Residue replacements in a nanobody against a UPF0102 protein

The target is UPF0102 protein GCM10011354_19340, from Nitriliruptoria.

Target sequence: MDTNGTCTRPLPATALAGGTRALGRLGEDLAAQHLQADDRLEIVARNWRLSAGELRGELDLVALDHRTGTVVVCEVKTRRDAQHFGGALQAVGPRKRARLRALTGAFLCEAGLGLPHARIDLVAVDLGRHPVLHHVRDAL

Starting nanobody, numbered sequentially along its chain: DVQLVESGGGLVQPGGSLRLSCAASESTISRNAMAWYRQGPGEQRELVAVITSRRLPMYADSVKGRFTISRDNAKNMVYLLMSNLRPEDTAVYYCNRANRDPWGQGTQVTVSS

Computed backbone of the complex, before any changes:
């Protein structure tokens, strides 16, 4: 992890061996594996949905940082031909960011944690010619 | 590969109780968050409860106060105690490590008079 909270991880060619798996699911699997490499993080939910009432949506990955008590929501963006990981960050617009924050708040209420800290990270998975994963902490 | 076997389902009346069990084939589940999911007829699978490796429980609003998740790491078991059951709790219940495929067969819970 560099000083800006960005981690770039080359992915092996075998990461593309998923074959018929949907691109988004493959990207989420790779993001989950990346998060699990950090011993402090424990994934506690995947594809958590809220579909009742007026707030609707899904959180891709939710982890708990055991050292700090922080809930880490990871939005995963997977592309096959991305040129720059900065494009993935720009692709998450203000409406999506607001929705992610609202969904994160809903998750925190269900977890019953008092005044828990939360952050929303971006994991950009580029499955082009040089597969690579970018993890940007607190990006959203 | 970890095998997960759900059991304890059945037919109960509204207001009744059931205790679901999830048996794991290997002790490595003690290092993972474990979860119960459920899937009703024609519905998507939804998260019901999570218990972390350090035994911190989390619950969906629809079951909070009625369901209790627990784990016994020495026996490689995860439990879901369901109380005050309602017809809308009718579903196939699945135990899973929150970040891993595959899914088990599940156990049917039917709440009906």
């Amino acid at each position: 992890m560099d000083t800006n909270g960005t981690c770039t991880r080359p992915l092996p060619a075998t990461a593309l061996a998923g074959g018929t798996r949907a691109l988004g699911r493959l990207g989420e699997d790779l993001a989950a594996q990346h998060l699990q490499a950090d011993d402090r993080l424990e994934i506690v939910a995947r594809n958590w949905r809220l579909s009742a009432g007026e707030l609707r949506g899904e959180l891709d990955l939710v982890a708990l940082d055991h050292r700090t008590g922080t809930v880490v929501v990871c939005e995963v963006k997977t592309r096959r031909d991305a040129q720059h990981f900065g494009g993935a960050l720009q692709a998450v617009g203000p409406r999506k960011r607001a929705r992610l924050r609202a969904l994160t708040g809903a998750f925190l209420c269900e977890a019953g944690l008092g005044l828990p800290h939360a952050r929303i990270d971006l994991v950009a998975v580029d499955l082009g010619r040089h597969p690579v994963l970018h993890h940007v902490r607190d990006a959203l | 590969d970890v095998q997960l076997v759900e059991s304890g389902g059945g037919l109960v009346q509204p207001g009744g109780s059931l205790r679901l069990s999830c048996a794991a084939s290997e002790s490595t589940i003690s290092r993972n968050a474990m979860a119960w999911y459920r899937q009703g007829p024609g519905e998507q699978r939804e998260l019901v409860a999570v218990i972390t490796s350090r035994r911190l429980p989390m619950y969906a609003d629809s079951v909070k106060g009625r369901f209790t998740i627990s784990r016994d790491n020495a026996k490689n078991m995860v439990y879901l105690l369901m109380s005050n059951l309602r017809p809308e709790d009718t579903a196939v219940y699945y135990c899973n490590r929150a970040n891993r495929d595959p899914w088990g067969q599940g156990t049917q819970v039917t709440v009906s008079s």

Nothing here has been measured, and all structures and effects on binding are computer predictions.

The first variant carries M58F in the binder's CDR2. Under this replacement, predicted affinity for the target goes down sharply. Met58 rests against the target's Val44, Phe107 and Ala111, a hydrophobic patch where a strand meets a helix. Phenylalanine seems a reasonable chemical match, but the variant has no reliable binding pose, so contacts cannot explain the drop. The starting design remains the parent sequence.

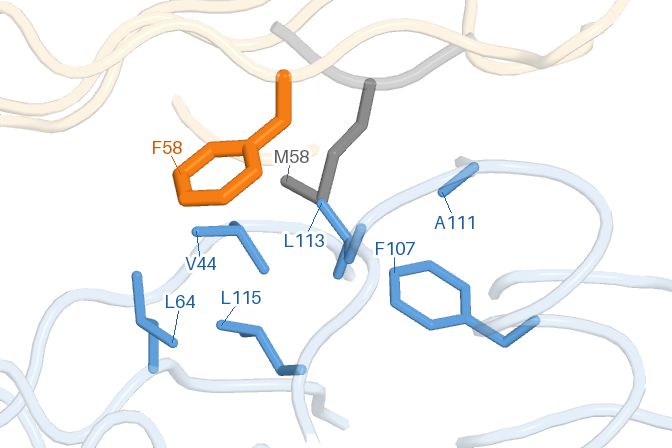
M58F beside the target's Val44, Leu64, Phe107, Ala111, Leu113 and Leu115, with the old side chain gray, the new one orange and target residues blue. Each close-up shows one of several predicted models, with close polar atoms joined by dashes; the text follows the consensus of the predictions, so the two can differ.

With T52Y and R54D in CDR2 and D101E in CDR3 introduced together, modelled affinity falls steeply. In the parent sequence, Thr52 grazes the target's Glu42, Val44, Leu64 and His66, Arg54 leans on the target's His66, and Asp101 forms a salt bridge with the target's Arg25. The variant cannot be placed with confidence. Added bulk, a reversed charge or a longer acid could each be responsible, and none is kept.

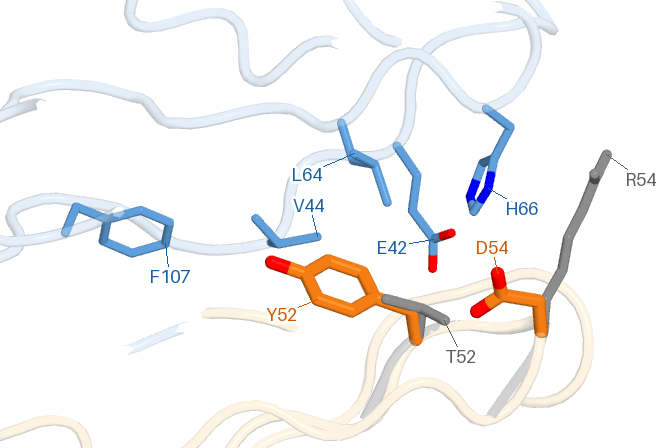
T52Y and R54D, laid onto the earlier design's pose, with the target's Glu42, Val44, Leu64, His66 and Phe107.

Next come V50T, R54K and Y59W, all in CDR2. Seemingly, this variant's predicted affinity is lower than that of the parent sequence. Threonine puts a hydroxyl where Val50 makes a nonpolar contact with the target's Val44, lysine changes the group facing the target's His66, and tryptophan enlarges a residue that only skims the target's Glu110. With the pose uncertain, the cause stays open, and the parent sequence stands.

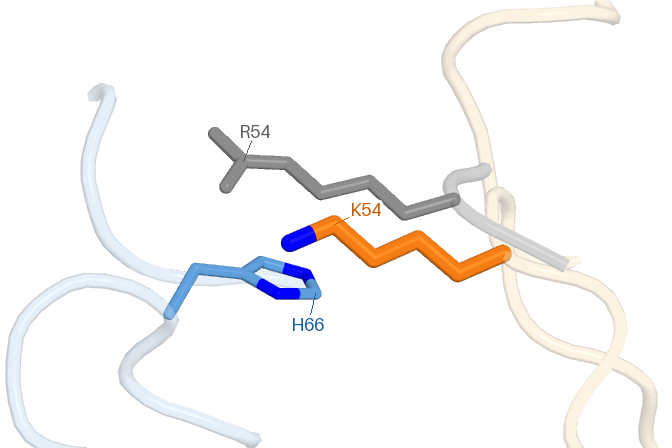
R54K next to the target's His66.

Grafting M58F onto the parent sequence along with N99D and R100H in CDR3 improves its predicted grip on the target. Phe58 keeps methionine's contacts and also reaches the target's Leu113. Asp99, like the asparagine before it, hydrogen-bonds to the target's Gln36 and lies against Ile43, and it adds a backbone hydrogen bond to Arg46. His100 brushes that same arginine, whereas Arg100 has no steady partner.

These CDR3 replacements make the loop less positive, which may suit a surface bearing the target's Arg25 and Arg46. Since M58F fares badly alone, its effect appears to depend on its companions, and no single replacement can take the credit. This variant becomes the parent sequence.

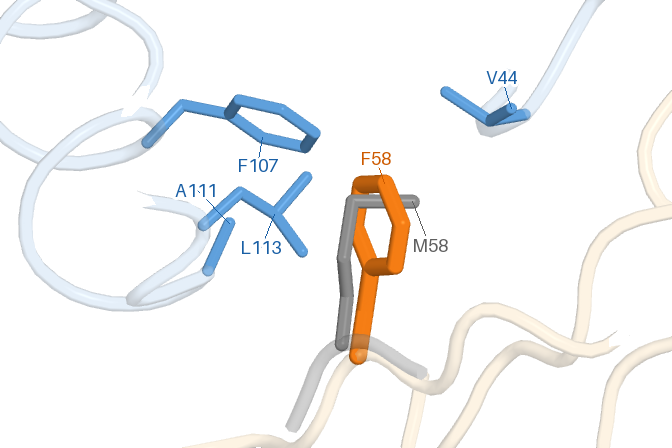
M58F among the target's Val44, Phe107, Ala111 and Leu113.

Once R31L in CDR1, Y59A in CDR2 and D99I in CDR3 are combined, binding is expected to decrease greatly relative to the parent sequence. Arg31 and Tyr59 make only glancing contact with the target's Glu42 and Glu110, respectively. Asp99 is more engaged, and isoleucine cannot reproduce its side-chain hydrogen bonding at the target's Gln36. That is a plausible cost, but no dependable pose emerges and the replacements cannot be separated. All are dropped.

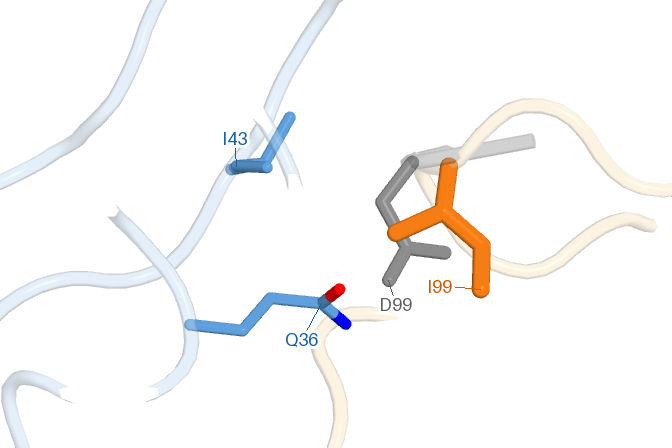
D99I near the target's Gln36 and Ile43.

The predicted outcome of R54K on its own is a less stable complex. Arg54 lies against the target's His66, while lysine hardly reaches it. Elsewhere, the binder's Asp99 stops packing against the target's Gln36, and an unfavorable approach between the binder's Asp61 and the target's Glu110 disappears. Lysine keeps the positive charge, so the loss suggests that arginine's broad, flat guanidinium group matters beside the histidine ring. Arg54 stays.

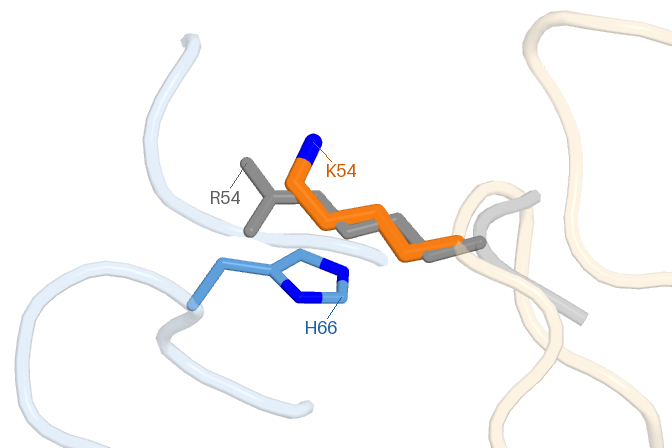
R54K and the target's His66.

Under R54M, computed affinity goes down a long way. Methionine is long and flexible but has neither the charge nor the flat tip that arginine offers the target's His66. There is no trustworthy pose to inspect, though the result agrees with the idea that a long side chain is not enough here. The parent sequence is unchanged.

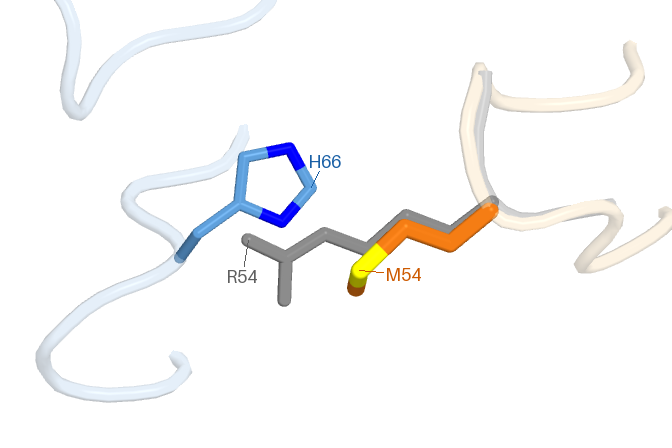
R54M beside the target's His66.

With L56F introduced in CDR2, predicted affinity falls heavily. Leu56 meets the target's Leu113, in a loop at the edge of the hydrophobic patch. Phenylalanine is also nonpolar, but its wider, rigid ring may not fit the space. That remains an inference because the variant's position on the target is unresolved, and leucine is retained.

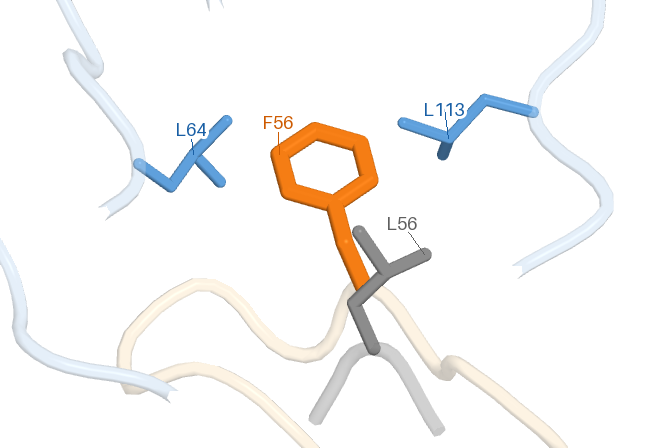
L56F with the target's Leu64 and Leu113.

The A98L variant, altered in CDR3, appears to have a far lower modelled affinity than the parent sequence. Ala98 sits against the target's Val44, right beside the binder's hydrogen-bonding Asp99. A larger side chain could push the loop off the target's strand, although no convincing pose is available to show this. Alanine stays.

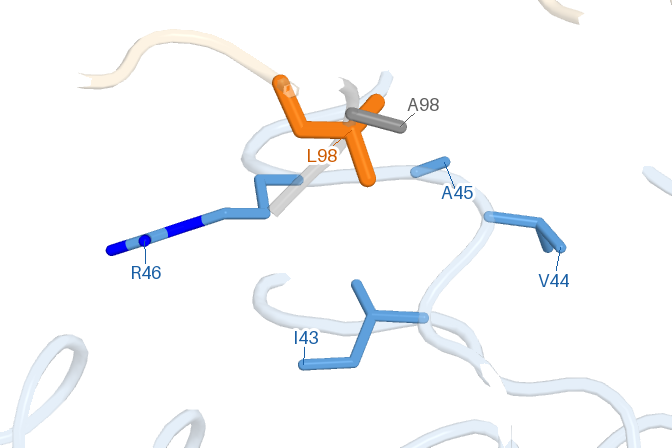
A98L alongside the target's Ile43, Val44, Ala45 and Arg46.

Grafting D99Y onto the parent sequence greatly loosens its predicted grip. The compact Asp99 fits against the target's Ile43 while hydrogen-bonding to Gln36 and, through the backbone, to Arg46. Tyrosine removes the charge and carries its polar group much farther out, which probably suits this spot poorly. The variant finds no well-defined pose and is set aside.

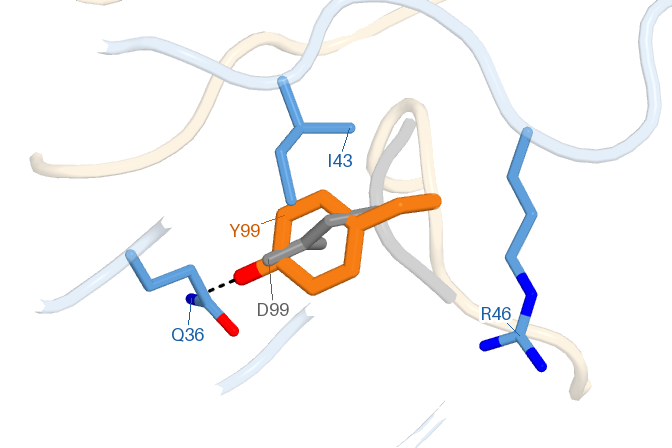
D99Y with the target's Gln36, Ile43 and Arg46.

Once N32Y is made in CDR1, binding is expected to increase relative to the parent sequence. Asn32 only grazes the target's Glu42, whereas tyrosine reaches the target's helix and rests against Gln36. The binder's Asp101 also gains a hydrogen bond to the target's Asn47. The ring may be filling unused space and helping CDR3 settle. N32Y joins the parent sequence.

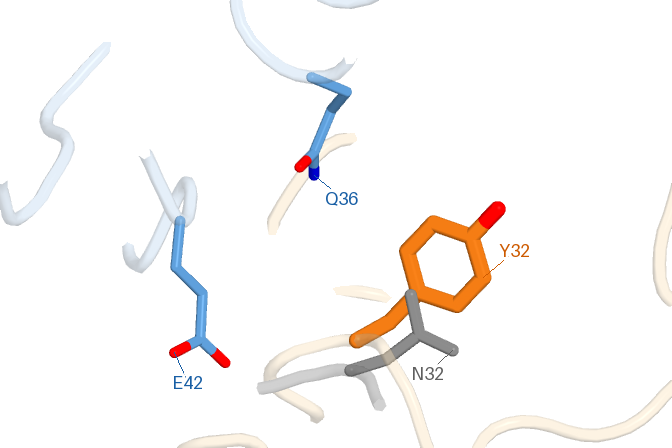
N32Y near the target's Gln36 and Glu42.

The modelled outcome of S53K, in CDR2, is a strongly destabilized complex. Ser53 hydrogen-bonds to the target's Glu42 through both backbone and side chain. Lysine might seem a natural partner for glutamate, but its charge sits at the end of a long chain and is unlikely to reproduce this close geometry. No credible pose is found, and serine stays.

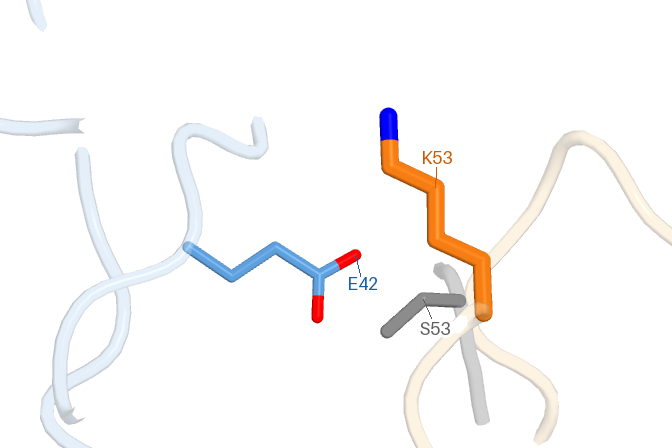
S53K beside the target's Glu42.

Under P57A, also in CDR2, predicted affinity goes up. Pro57 has no lasting contact with the target, and alanine only brushes the target's Leu113, so contacts explain little of the gain. Removing proline's backbone constraint may let the binder's neighboring Leu56 and Phe58 sit more comfortably. P57A is carried into the parent sequence.

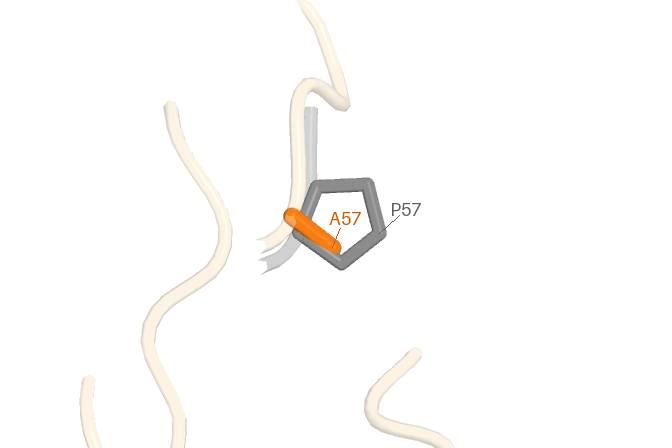
P57A, with no target residue close enough to be drawn.

With Y32N, S53T and D99T introduced together, computed affinity falls markedly. In the current parent sequence Tyr32 only lightly touches the target's Gln36 and Glu42, as does the restored asparagine. Thr53 preserves the hydrogen bonds to the target's Glu42 and adds some packing. Thr99 keeps the backbone bond to the target's Arg46 but no longer hydrogen-bonds to Gln36.

Nearby, the binder's His100 settles against the target's Arg46, while Asp101 loses a salt bridge to that arginine and its hydrogen bond to Asn47. The weakened polar network around CDR3 is a likely cause, though it cannot be pinned on one replacement. The parent sequence is kept.

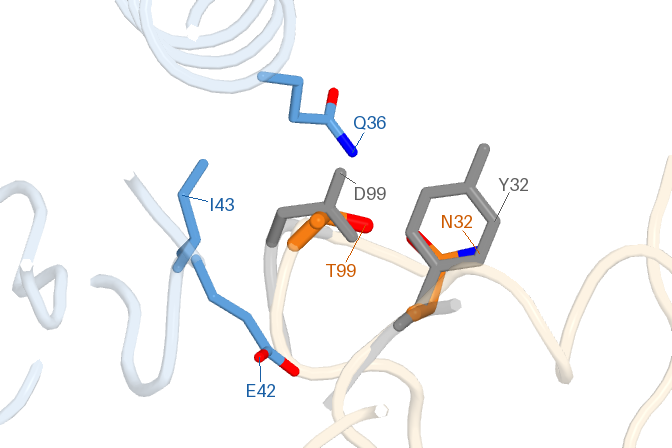
D99T and Y32N with the target's Gln36, Glu42 and Ile43.

Seemingly, the Y59K variant's predicted affinity is lower than that of the parent sequence. Tyrosine and lysine both only skim the target's Glu110, so the new positive charge gains no salt bridge. Meanwhile the binder's Leu56 loses its packing against the target's Leu113, suggesting that Tyr59 helps hold CDR2 in shape. Tyrosine is retained.

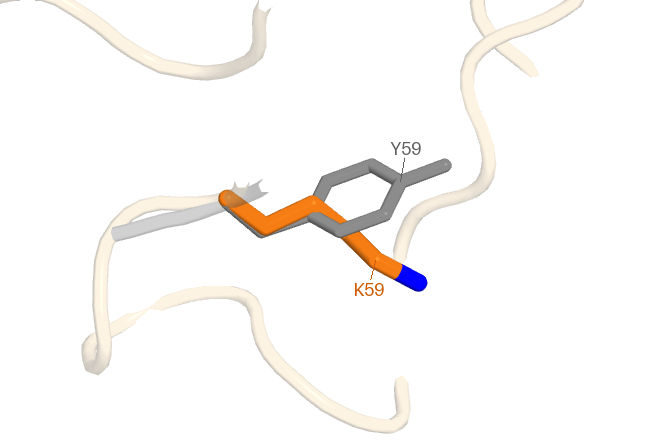
Y59K, with no target residue near enough to appear.

The best design overall carries N32Y, P57A, M58F, N99D and R100H. It is predicted to bind far better than the starting nanobody, and its interface is modelled with confidence.

Final sequence: DVQLVESGGGLVQPGGSLRLSCAASESTISRYAMAWYRQGPGEQRELVAVITSRRLAFYADSVKGRFTISRDNAKNMVYLLMSNLRPEDTAVYYCNRADHDPWGQGTQVTVSS

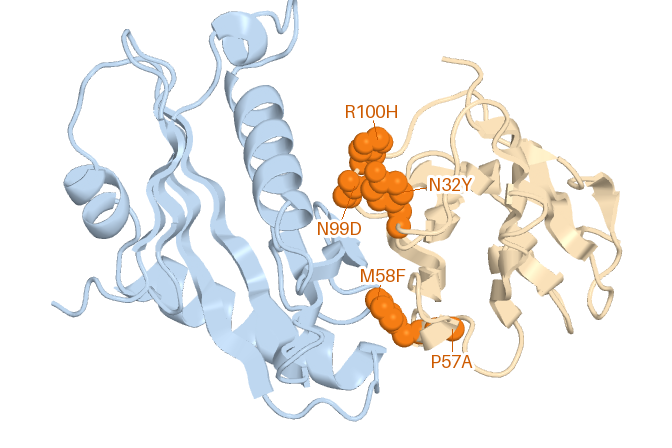
The whole final complex, with the target pale blue, the binder pale orange and side chains that differ from the start as orange spheres.

The predictions favor a binder that fits closely around the target's Val44, using small nonpolar residues at Ala33, Val50 and Ala98. The binder's Leu56 and Phe58 extend this cover over the target's Phe107, Ala111 and Leu113, although phenylalanine is favored only in the company of Asp99 and His100. Tyrosines at binder positions 32 and 59 and alanine at 57 appear to play supporting roles.

Around that core, the modelled complex uses a short hydrogen-bond donor at binder position 53 for the target's Glu42, and arginine at 54 for His66. It also favors an acidic CDR3, with Asp99 meeting the target's Gln36 and Arg46, and Asp101 meeting Arg25, Arg46 and Asn47. From the framework, Gln44 and Leu47 contact the target's Arg49 and Trp48, respectively, while Asp61 and Lys64 reach Glu110.

The predictions argue against extra bulk at binder positions 56, 98 and 99, against lysine or methionine at 54, and against lysine at 53 or 59 simply because a target glutamate is nearby.